# Mutating a minibinder against a YlbF family regulator

The target is a YlbF family regulator from Bacillota: MGGDDVAVATRRDVWLLARELAEAIAETPEVQEYRRTEDAVLADPDAVALIREYEAAKRAVKLSRGRPPEEQKALVERFLAIEERFNAHPVIQAYWNARVALDAFMERINAVVTFPITGETAPRAKGGCGSGSCGCGG

The starting design is an 89-residue minibinder: GEEEYRRRLEVFRATLYLAVWYRRRRFKRRVRRIKEENPDPEEAAELIEEEEERFLEEVERAFRELKEEFGIKDEDFEPKRLRLFAFPV

The two are predicted to dock like this:
Amino acid sequence: MGGDDVAVATRRDVWLLARELAEAIAETPEVQEYRRTEDAVLADPDAVALIREYEAAKRAVKLSRGRPPEEQKALVERFLAIEERFNAHPVIQAYWNARVALDAFMERINAVVTFPITGETAPRAKGGCGSGSCGCGG
Amino acid sequence: GEEEYRRRLEVFRATLYLAVWYRRRRFKRRVRRIKEENPDPEEAAELIEEEEERFLEEVERAFRELKEEFGIKDEDFEPKRLRLFAFPV
Repeated sequence: MGGDDVAVATRRDVWLLARELAEAIAETPEVQEYRRTEDAVLADPDAVALIREYEAAKRAVKLSRGRPPEEQKALVERFLAIEERFNAHPVIQAYWNARVALDAFMERINAVVTFPITGETAPRAKGGCGSGSCGCGG
Repeated sequence: GEEEYRRRLEVFRATLYLAVWYRRRRFKRRVRRIKEENPDPEEAAELIEEEEERFLEEVERAFRELKEEFGIKDEDFEPKRLRLFAFPV
């Protein structure tokens, strides 16, 4: 029978299951820790500003390819100084660790959801670049 | 009622973060592809900036559509949270 004994409910079952998955994801430790640490960052104006400085300095280094070596060196030195402050900020580090964990969790969820279509499972050793530096040079 | 609205808000927040995660993941893949296809760093940088602008627009659109679909009031979700999560790092 098309859709078996749940044919009428199959469209609703898929949609219902999708909503239940979203609700379950919201209750996971990964999402809850992310929300907790996000709230802490947003309550700390110095943390927000430092995150923006870190992003801008990192982008400036990436975009400096092709410029004179002394300019690249100056941008790298500036980034390393900002990175030291970023790495020492406990509110930011908690947030960043939570975001990395959430991203890894979501990659596993995505692999499960797409497996019936692609036939591929989640990459195993991706955790070697689990921070936002997974591109490592790229 | 209020109880149902609170539940909808929780589902909205989770759904929004998933939608943003998908768009950020796609954006990172597009950036990787741009770098592979454009060995000139200045040209790649321009394309990456354009792609970042498109990514942020996609995020804003997803936010507006989900907020409307879930009937979420403006005061119950701050857009700055969206921006923090969307940072493409």

The site is mostly helical and mixes charged with nonpolar surface. The binder's first helix lies against target Asp103, Met106, Glu107 and Asn110 and reaches toward Arg35 and Glu38. Its third helix and tail cover target Tyr34, Glu38, Asp39, Leu42, Tyr95, Trp96 and Arg99.

All structures here are models, and each mutation's effect on binding is computed rather than measured. Every trial mutates the running best, initially the starting design, and is compared with it.

## Trial 1: E49D

E49D, in the binder's second helix, is predicted to leave binding about the same. Glu49 only grazes target Leu63, whereas the shorter aspartate forms a salt bridge with target Arg65. The pose shifts, adding salt bridges from the first helix but costing binder Leu84 its contacts with target Val41 and the Tyr95 backbone hydrogen bond. Gains and losses may cancel, and the starting design stays.

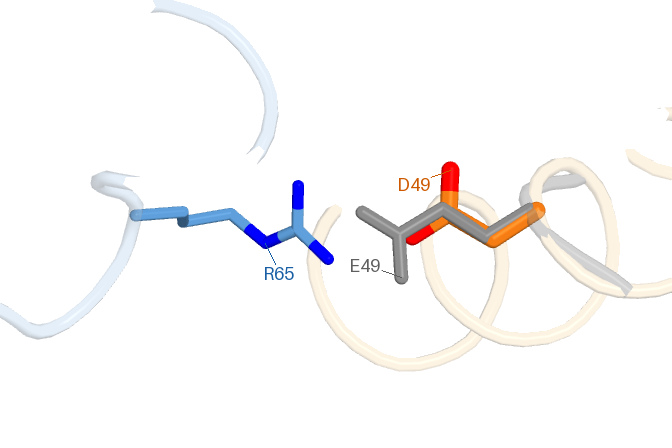
E49D beside target Arg65, with the old binder laid onto the new pose, the old side chain gray, the new one orange and target residues blue. Here and below, any dashes link polar atoms that lie close in one sampled model; only those that persist from model to model count as bonds in the text.

## Trial 2: R24F

R24F, in the first helix, is predicted to impair binding severely. Arg24 rests against target Arg99, despite their shared charge, and forms a salt bridge with target Asp103. With phenylalanine, no reliable pose emerges, so there are no new contacts to interpret. The ring cannot pair with a carboxylate, which plausibly explains the loss. Arg24 is retained.

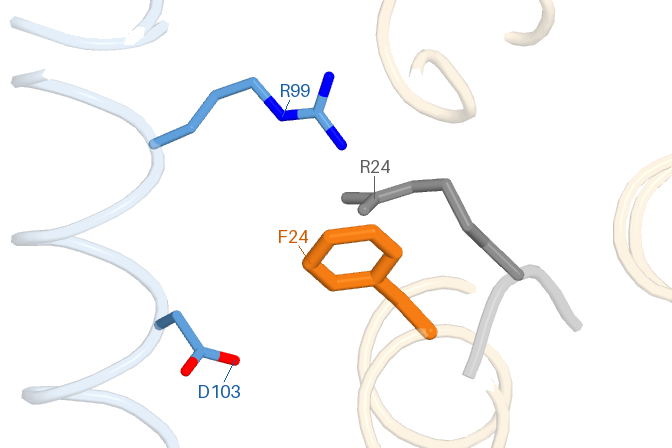
R24F with target Arg99 and Asp103.

## Trial 3: W21L

Also in the first helix, W21L is predicted to improve binding. Tryptophan lies against target Met106, Glu107 and Asn110, and leucine keeps Met106 and Glu107. Elsewhere, binder Glu10 gains a salt bridge with target Arg35 and binder Val11 meets target Ala22, though binder Tyr17 loses its hydrogen bond to target Glu38. A smaller nonpolar side chain may let the helix settle more closely along its length. This design becomes the running best.

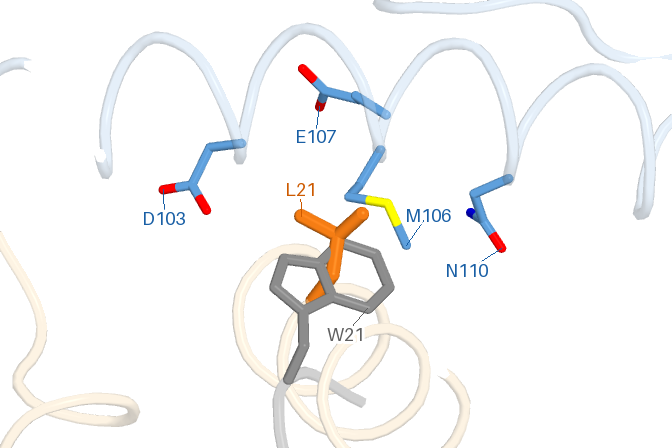
W21L with target Asp103, Met106, Glu107 and Asn110.

## Trial 4: R13Y

A large impairment of binding is predicted for R13Y. In the running best, this first-helix arginine leans on the like-charged target Arg35 and forms a salt bridge with target Glu38. The tyrosine variant cannot be placed on the target with confidence. Losing a flexible positive side chain beside an acidic patch is a likely cause, and the mutation is dropped.

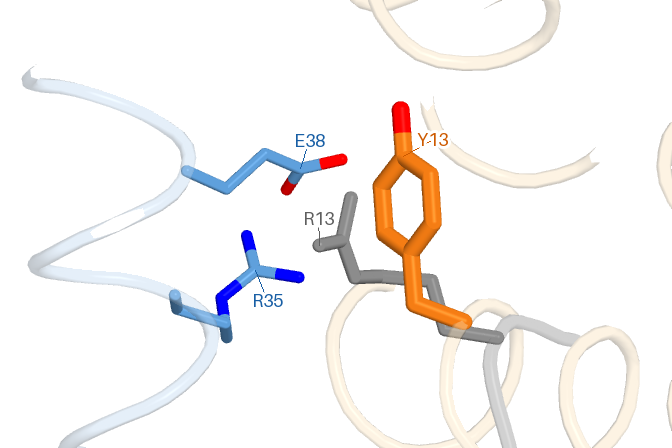
R13Y with target Arg35 and Glu38.

## Trial 5: F87H

F87H, in the binder's tail, is predicted to make little difference to binding. Phenylalanine contacts target Tyr54 and Glu55 and makes a backbone hydrogen bond with target Arg99. Histidine preserves that bond, exchanges Tyr54 for Trp96 and adds a hydrogen bond to Glu55. This partly polar surface seems to accept either ring. The running best is unchanged.

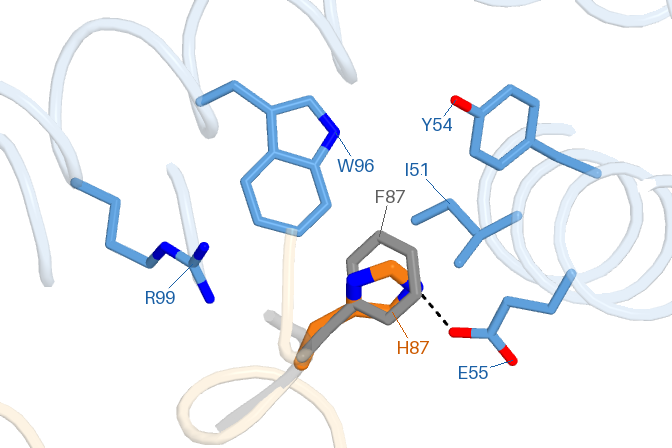
F87H among target Ile51, Tyr54, Glu55, Trp96 and Arg99.

## Trial 6: K35I

K35I, farther along the first helix, is predicted to improve binding. Lys35 has no persistent target contact, while isoleucine lies against target Lys62. A lysine's hydrocarbon stem makes a reasonable partner for a nonpolar side chain, and removing a positive charge near it may also help. Binder Tyr17 now meets target Tyr34, and binder Tyr22 hydrogen-bonds to target Asn110, although binder Leu21 leaves target Met106. The running best now carries W21L/K35I.

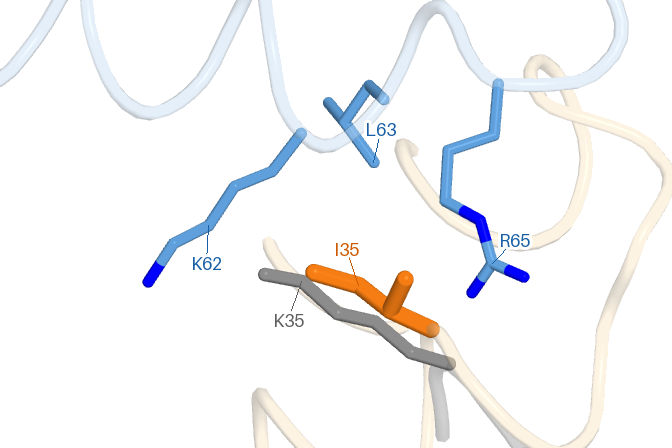
K35I near target Lys62, Leu63 and Arg65, with the old binder superimposed on the new pose.

## Trial 7: R13E

The charge reversal R13E is predicted to impair binding greatly. On paper the exchange looks attractive, since a close approach of like charges between Arg13 and target Arg35 becomes a salt bridge. However, binder Glu10 already pairs with Arg35, and target Glu38 and Asp39 are nearby, so another carboxylate may overload the region with negative charge. Binder Arg7 also loses its packing against target Glu23. Taken with the tyrosine result, this suggests that the wider surroundings favor arginine, which stays.

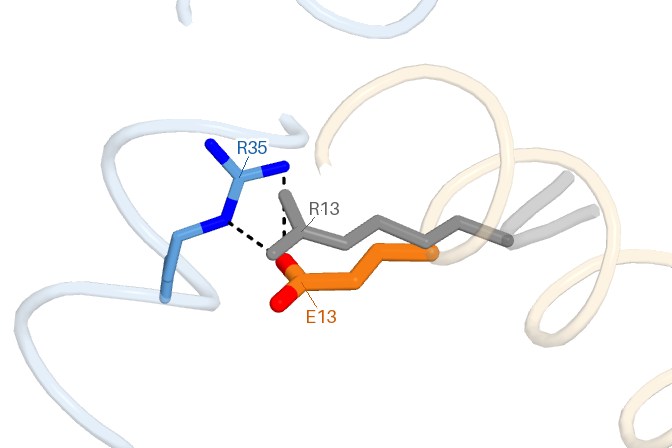
R13E beside target Arg35.

## Trial 8: L21E

With L21E, binding is predicted to be impaired. Leucine sits against target Asp103 and Glu107. Glutamate reaches target Met106 and hydrogen-bonds to Asn110, but brings its charge close to Glu107, while binder Tyr22 loses its own bond to Asn110. Repulsion probably outweighs the new contacts. Leucine, uncharged and smaller than the original tryptophan, is kept.

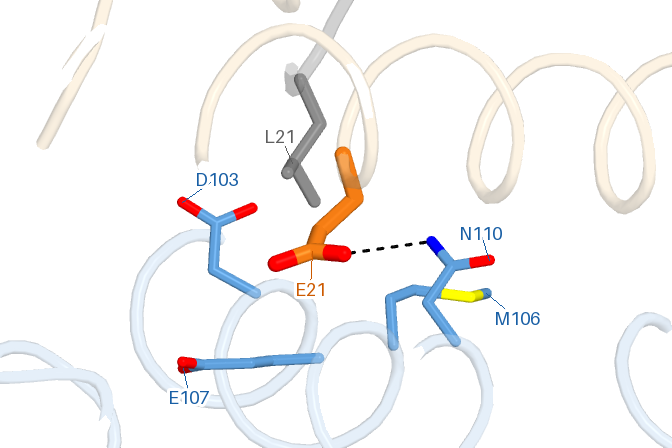
L21E with target Asp103, Met106, Glu107 and Asn110.

## Trial 9: E42Y

E42Y, in the second helix, is predicted to impair binding. Glutamate just brushes target Arg67, and tyrosine makes similarly slight contact with Gly66, so the ring finds little surface to cover. The first helix loses several contacts, including the hydrogen bond from binder Tyr22 to target Asn110. The local contacts do not explain those distant changes. Glu42 remains.

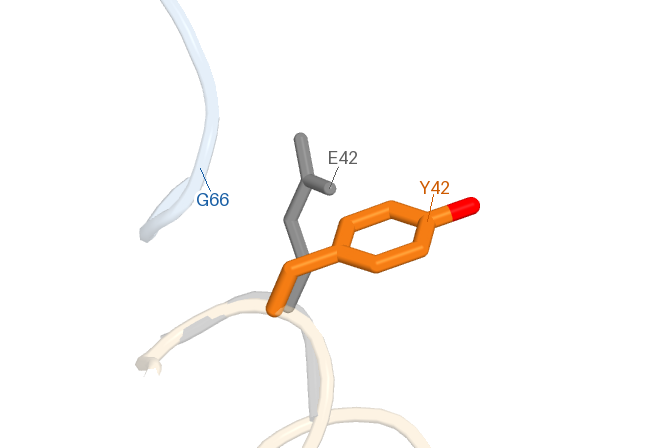
E42Y near target Gly66, with the old binder overlaid on the new pose.

## Trial 10: V89Y

At the binder's last residue, V89Y is predicted to impair binding. Valine nestles against target Tyr54 and Trp96 and makes a backbone hydrogen bond with Arg99. Tyrosine gives up these contacts and lies against target Arg59 and Lys62 instead. The pose shifts, and the salt bridge between binder Arg7 and target Glu23 breaks. The rigid ring may fit poorly in the space valine occupies, and it is not carried forward.

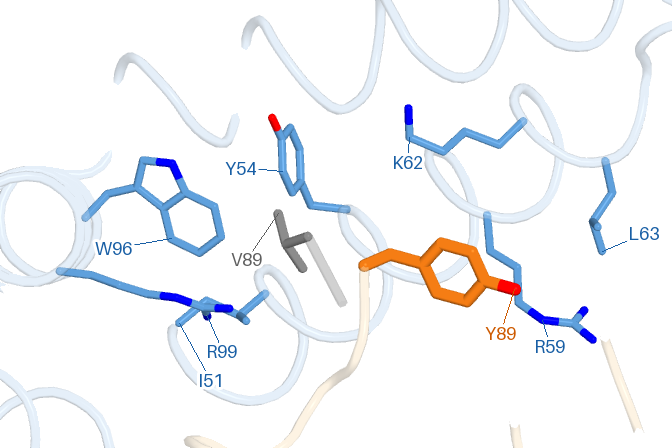
V89Y with target Tyr54, Arg59, Lys62, Trp96 and Arg99 among the surrounding residues.

## Trial 11: R81F

R81F, in the third helix, is predicted to impair binding sharply. Arginine suits this spot chemically: it lies along target Glu38 and Leu42 while its charged tip pairs with Glu38 and Asp39. Phenylalanine only skims target Tyr34 and Glu38. Both the ion pairing and the packing are lost, which probably accounts for the size of the effect. Arg81 stays.

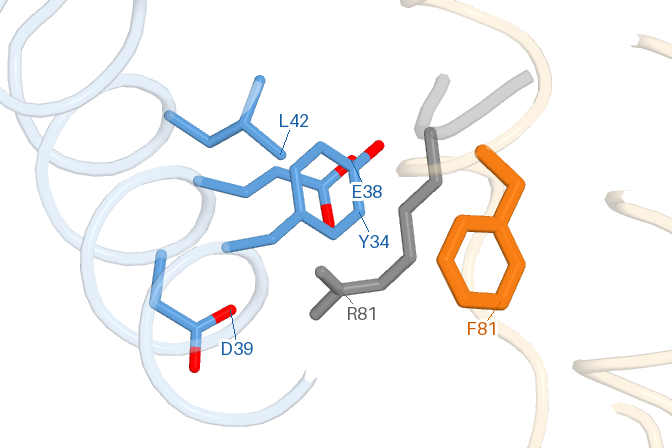
R81F with target Tyr34, Glu38, Asp39 and Leu42.

## Trial 12: L18A

Trimming a first-helix side chain with L18A is predicted to impair binding. Leucine covers target Met106 and Asn110, whereas alanine scarcely reaches Met106. Binder Leu21 picks up contact with that methionine, but apparently this does not replace the lost nonpolar bulk. The running best keeps Leu18.

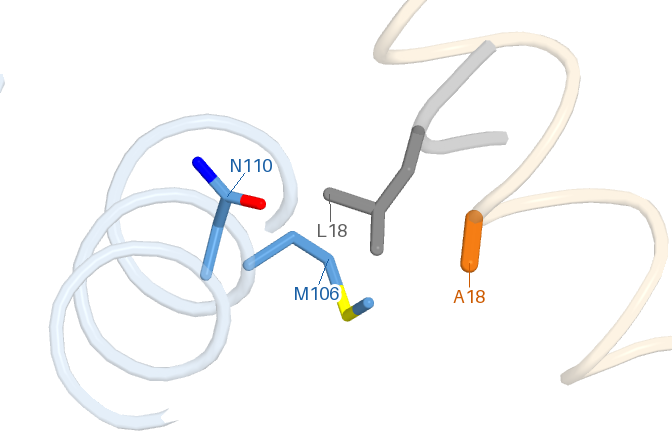
L18A with target Met106 and Asn110.

## Trial 13: A44R

A44R, in the second helix, is also predicted to impair binding. Alanine has only a glancing contact with target Leu63, and arginine does no more than brush target Arg65 and Gly66. Adding positive charge beside a basic loop could be unfavorable, but such faint contacts leave the cause uncertain. The mutation is set aside.

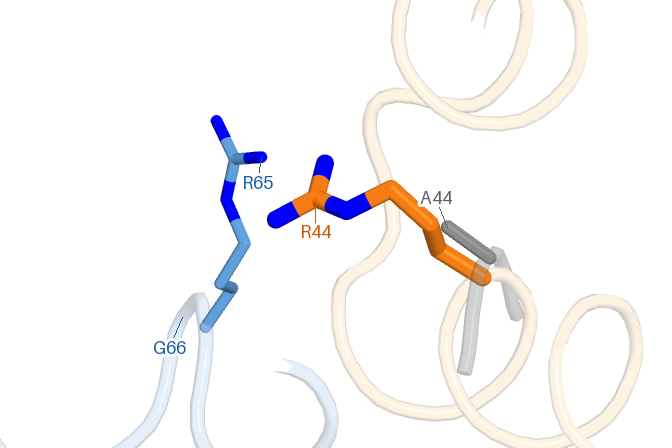
A44R near target Arg65 and Gly66, with the old binder superimposed on the new pose.

## Trial 14: E10V

For E10V, early in the first helix, the prediction is impaired binding. Glutamate rests on target Ala26 and forms a salt bridge with Arg35. Valine keeps Ala26 and adds contact with target Glu23, but cannot supply the ion pair. Binder Leu18 also loses contact with target Asn110. The charge seems to be worth more than the added packing, and Glu10 is retained.

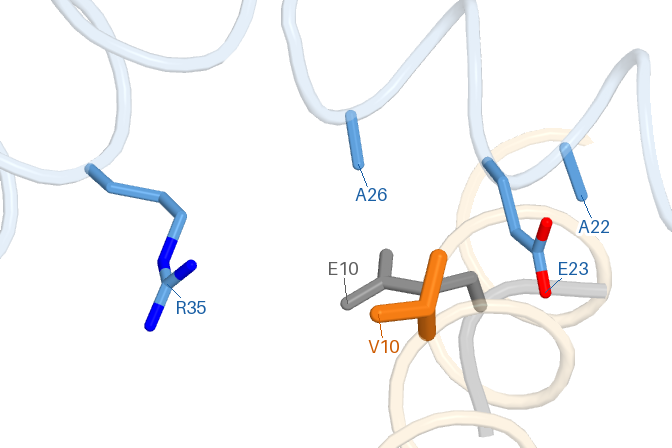
E10V with target Ala22, Glu23, Ala26 and Arg35.

## Trial 15: R24Q

R24Q is predicted to impair binding markedly. Glutamine hydrogen-bonds to target Arg99 and removes the close approach of like charges, but it gives up the salt bridge with target Asp103. Binder Leu21 also comes away from target Asp103 and Glu107. With both an aromatic and a neutral polar replacement faring so poorly, the pairing with Asp103 looks like the important feature. Arg24 stays.

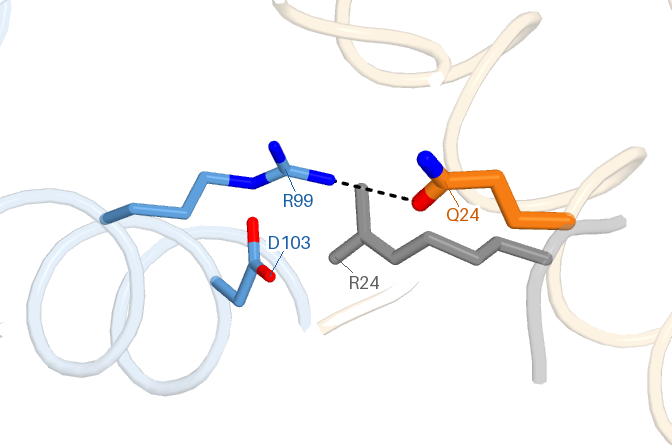
R24Q with target Arg99 and Asp103.

## Trial 16: E4K

Near the binder's N terminus, E4K is predicted to impair binding. Glu4 makes marginal contact with target Arg19, and lysine makes no lasting target contact. Binder Arg7 loses its salt bridge with target Glu23. The reversal may remove a weak attraction to Arg19 or disturb Arg7, one turn along the helix, though the contacts cannot settle this. Glu4 is kept.

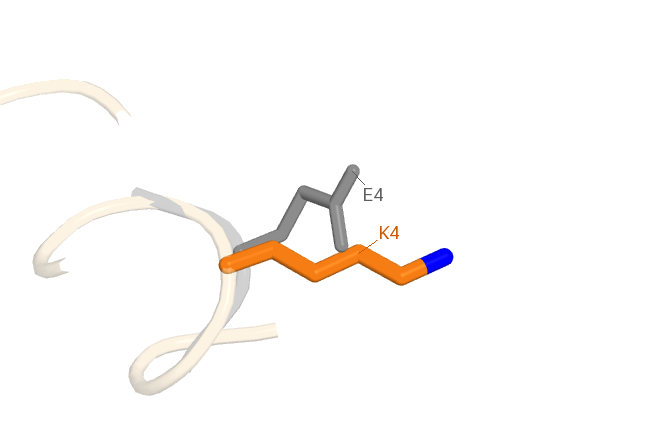
E4K, with the old binder overlaid on the new pose and no target residue close enough to be drawn.

## Trial 17: F85M

F85M, in the third helix, is predicted to improve binding. Phenylalanine lies against target Tyr34 and Arg99, while methionine retains only the backbone hydrogen bond with Arg99. The gain appears at binder Tyr17, which now packs against target Asp103 and hydrogen-bonds both to it and to the backbone of Arg99. The slimmer, more flexible methionine may leave room for that tyrosine to settle. F85M joins the running best.

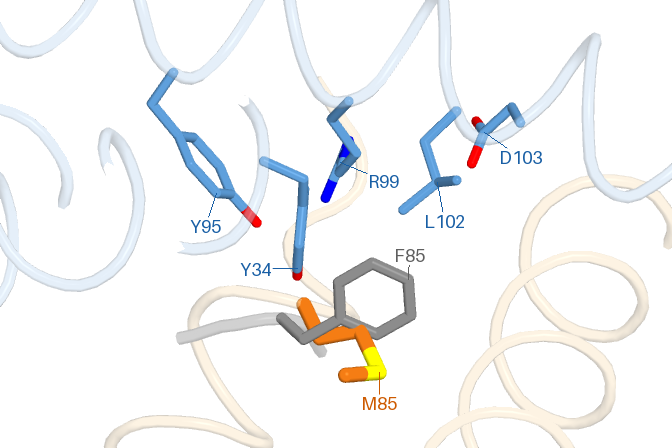
F85M with target Tyr34, Tyr95, Arg99, Leu102 and Asp103.

## Trial 18: V89M

V89M is predicted to leave binding essentially unchanged. Valine contacts target Tyr54 and Trp96, and methionine keeps Trp96 while reaching Ile51, Phe86 and Tyr95. Unlike tyrosine, this flexible side chain stays in the nonpolar patch. Meanwhile, binder Pro41 and Ala45 lose contact with target Arg65 and Leu63, perhaps offsetting any benefit. Val89 remains.

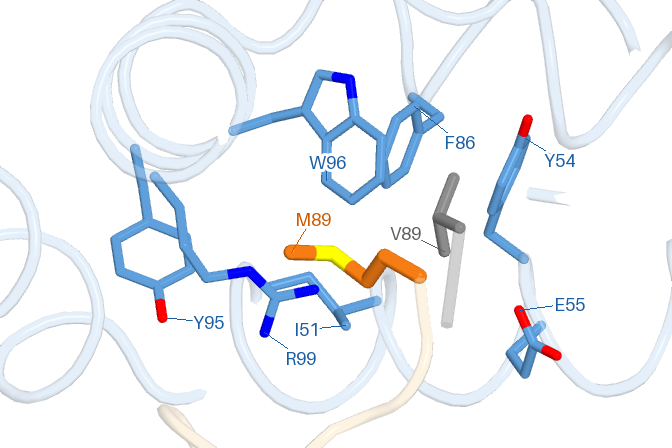
V89M with target Ile51, Tyr54, Phe86, Tyr95 and Trp96 among the surrounding residues.

## The final design

The overall best carries W21L/K35I/F85M: GEEEYRRRLEVFRATLYLAVLYRRRRFKRRVRRIIEENPDPEEAAELIEEEEERFLEEVERAFRELKEEFGIKDEDFEPKRLRLMAFPV

It is predicted to bind far better than the starting design, and its interface is modelled with confidence.

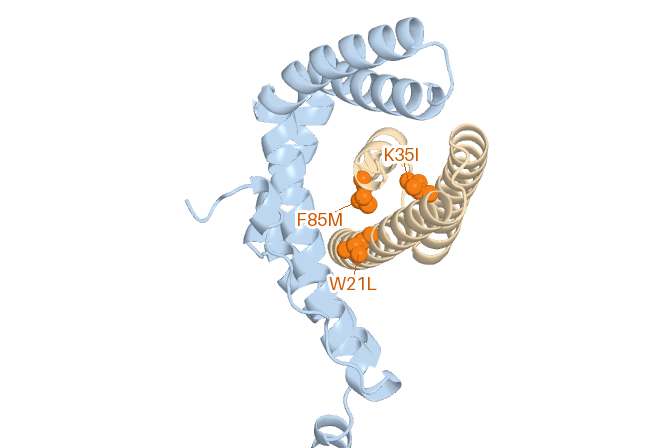
The whole final complex, with the target pale blue, the binder pale orange and the side chains that differ from the start shown as orange spheres.

## What this target wants from a binder

The predictions most strongly favor arginine at binder positions 13, 24 and 81. Arg24 pairs with target Asp103, Arg81 pairs with target Glu38 and Asp39, and Arg13 lies against target Arg35 near the same acidic patch. Binder Glu10 supplies the opposite charge for Arg35. The final model also pairs binder Arg7 and Arg25 with target Glu23 and Glu107, though neither was mutated.

Around these charges, the predictions favor moderately sized nonpolar side chains: leucine at binder positions 18 and 21 on the target helix bearing Met106, isoleucine at 35, and methionine at 85, apparently making room for binder Tyr17. Binder Leu84, also untested, covers target Val41, Leu42 and Tyr95 and joins residues 85 and 87 in backbone hydrogen bonds with target Arg99. The tail is more tolerant, accepting phenylalanine or histidine at 87 and valine or methionine at 89.

The predictions argue against replacing the key arginines merely to relieve a like-charge contact, placing an acid beside target Glu107, shrinking binder Leu18 to alanine or putting tyrosine at 89. They also counsel caution at peripheral binder positions 4, 42 and 44, where changes in charge and bulk are computed to weaken binding despite minimal direct contact.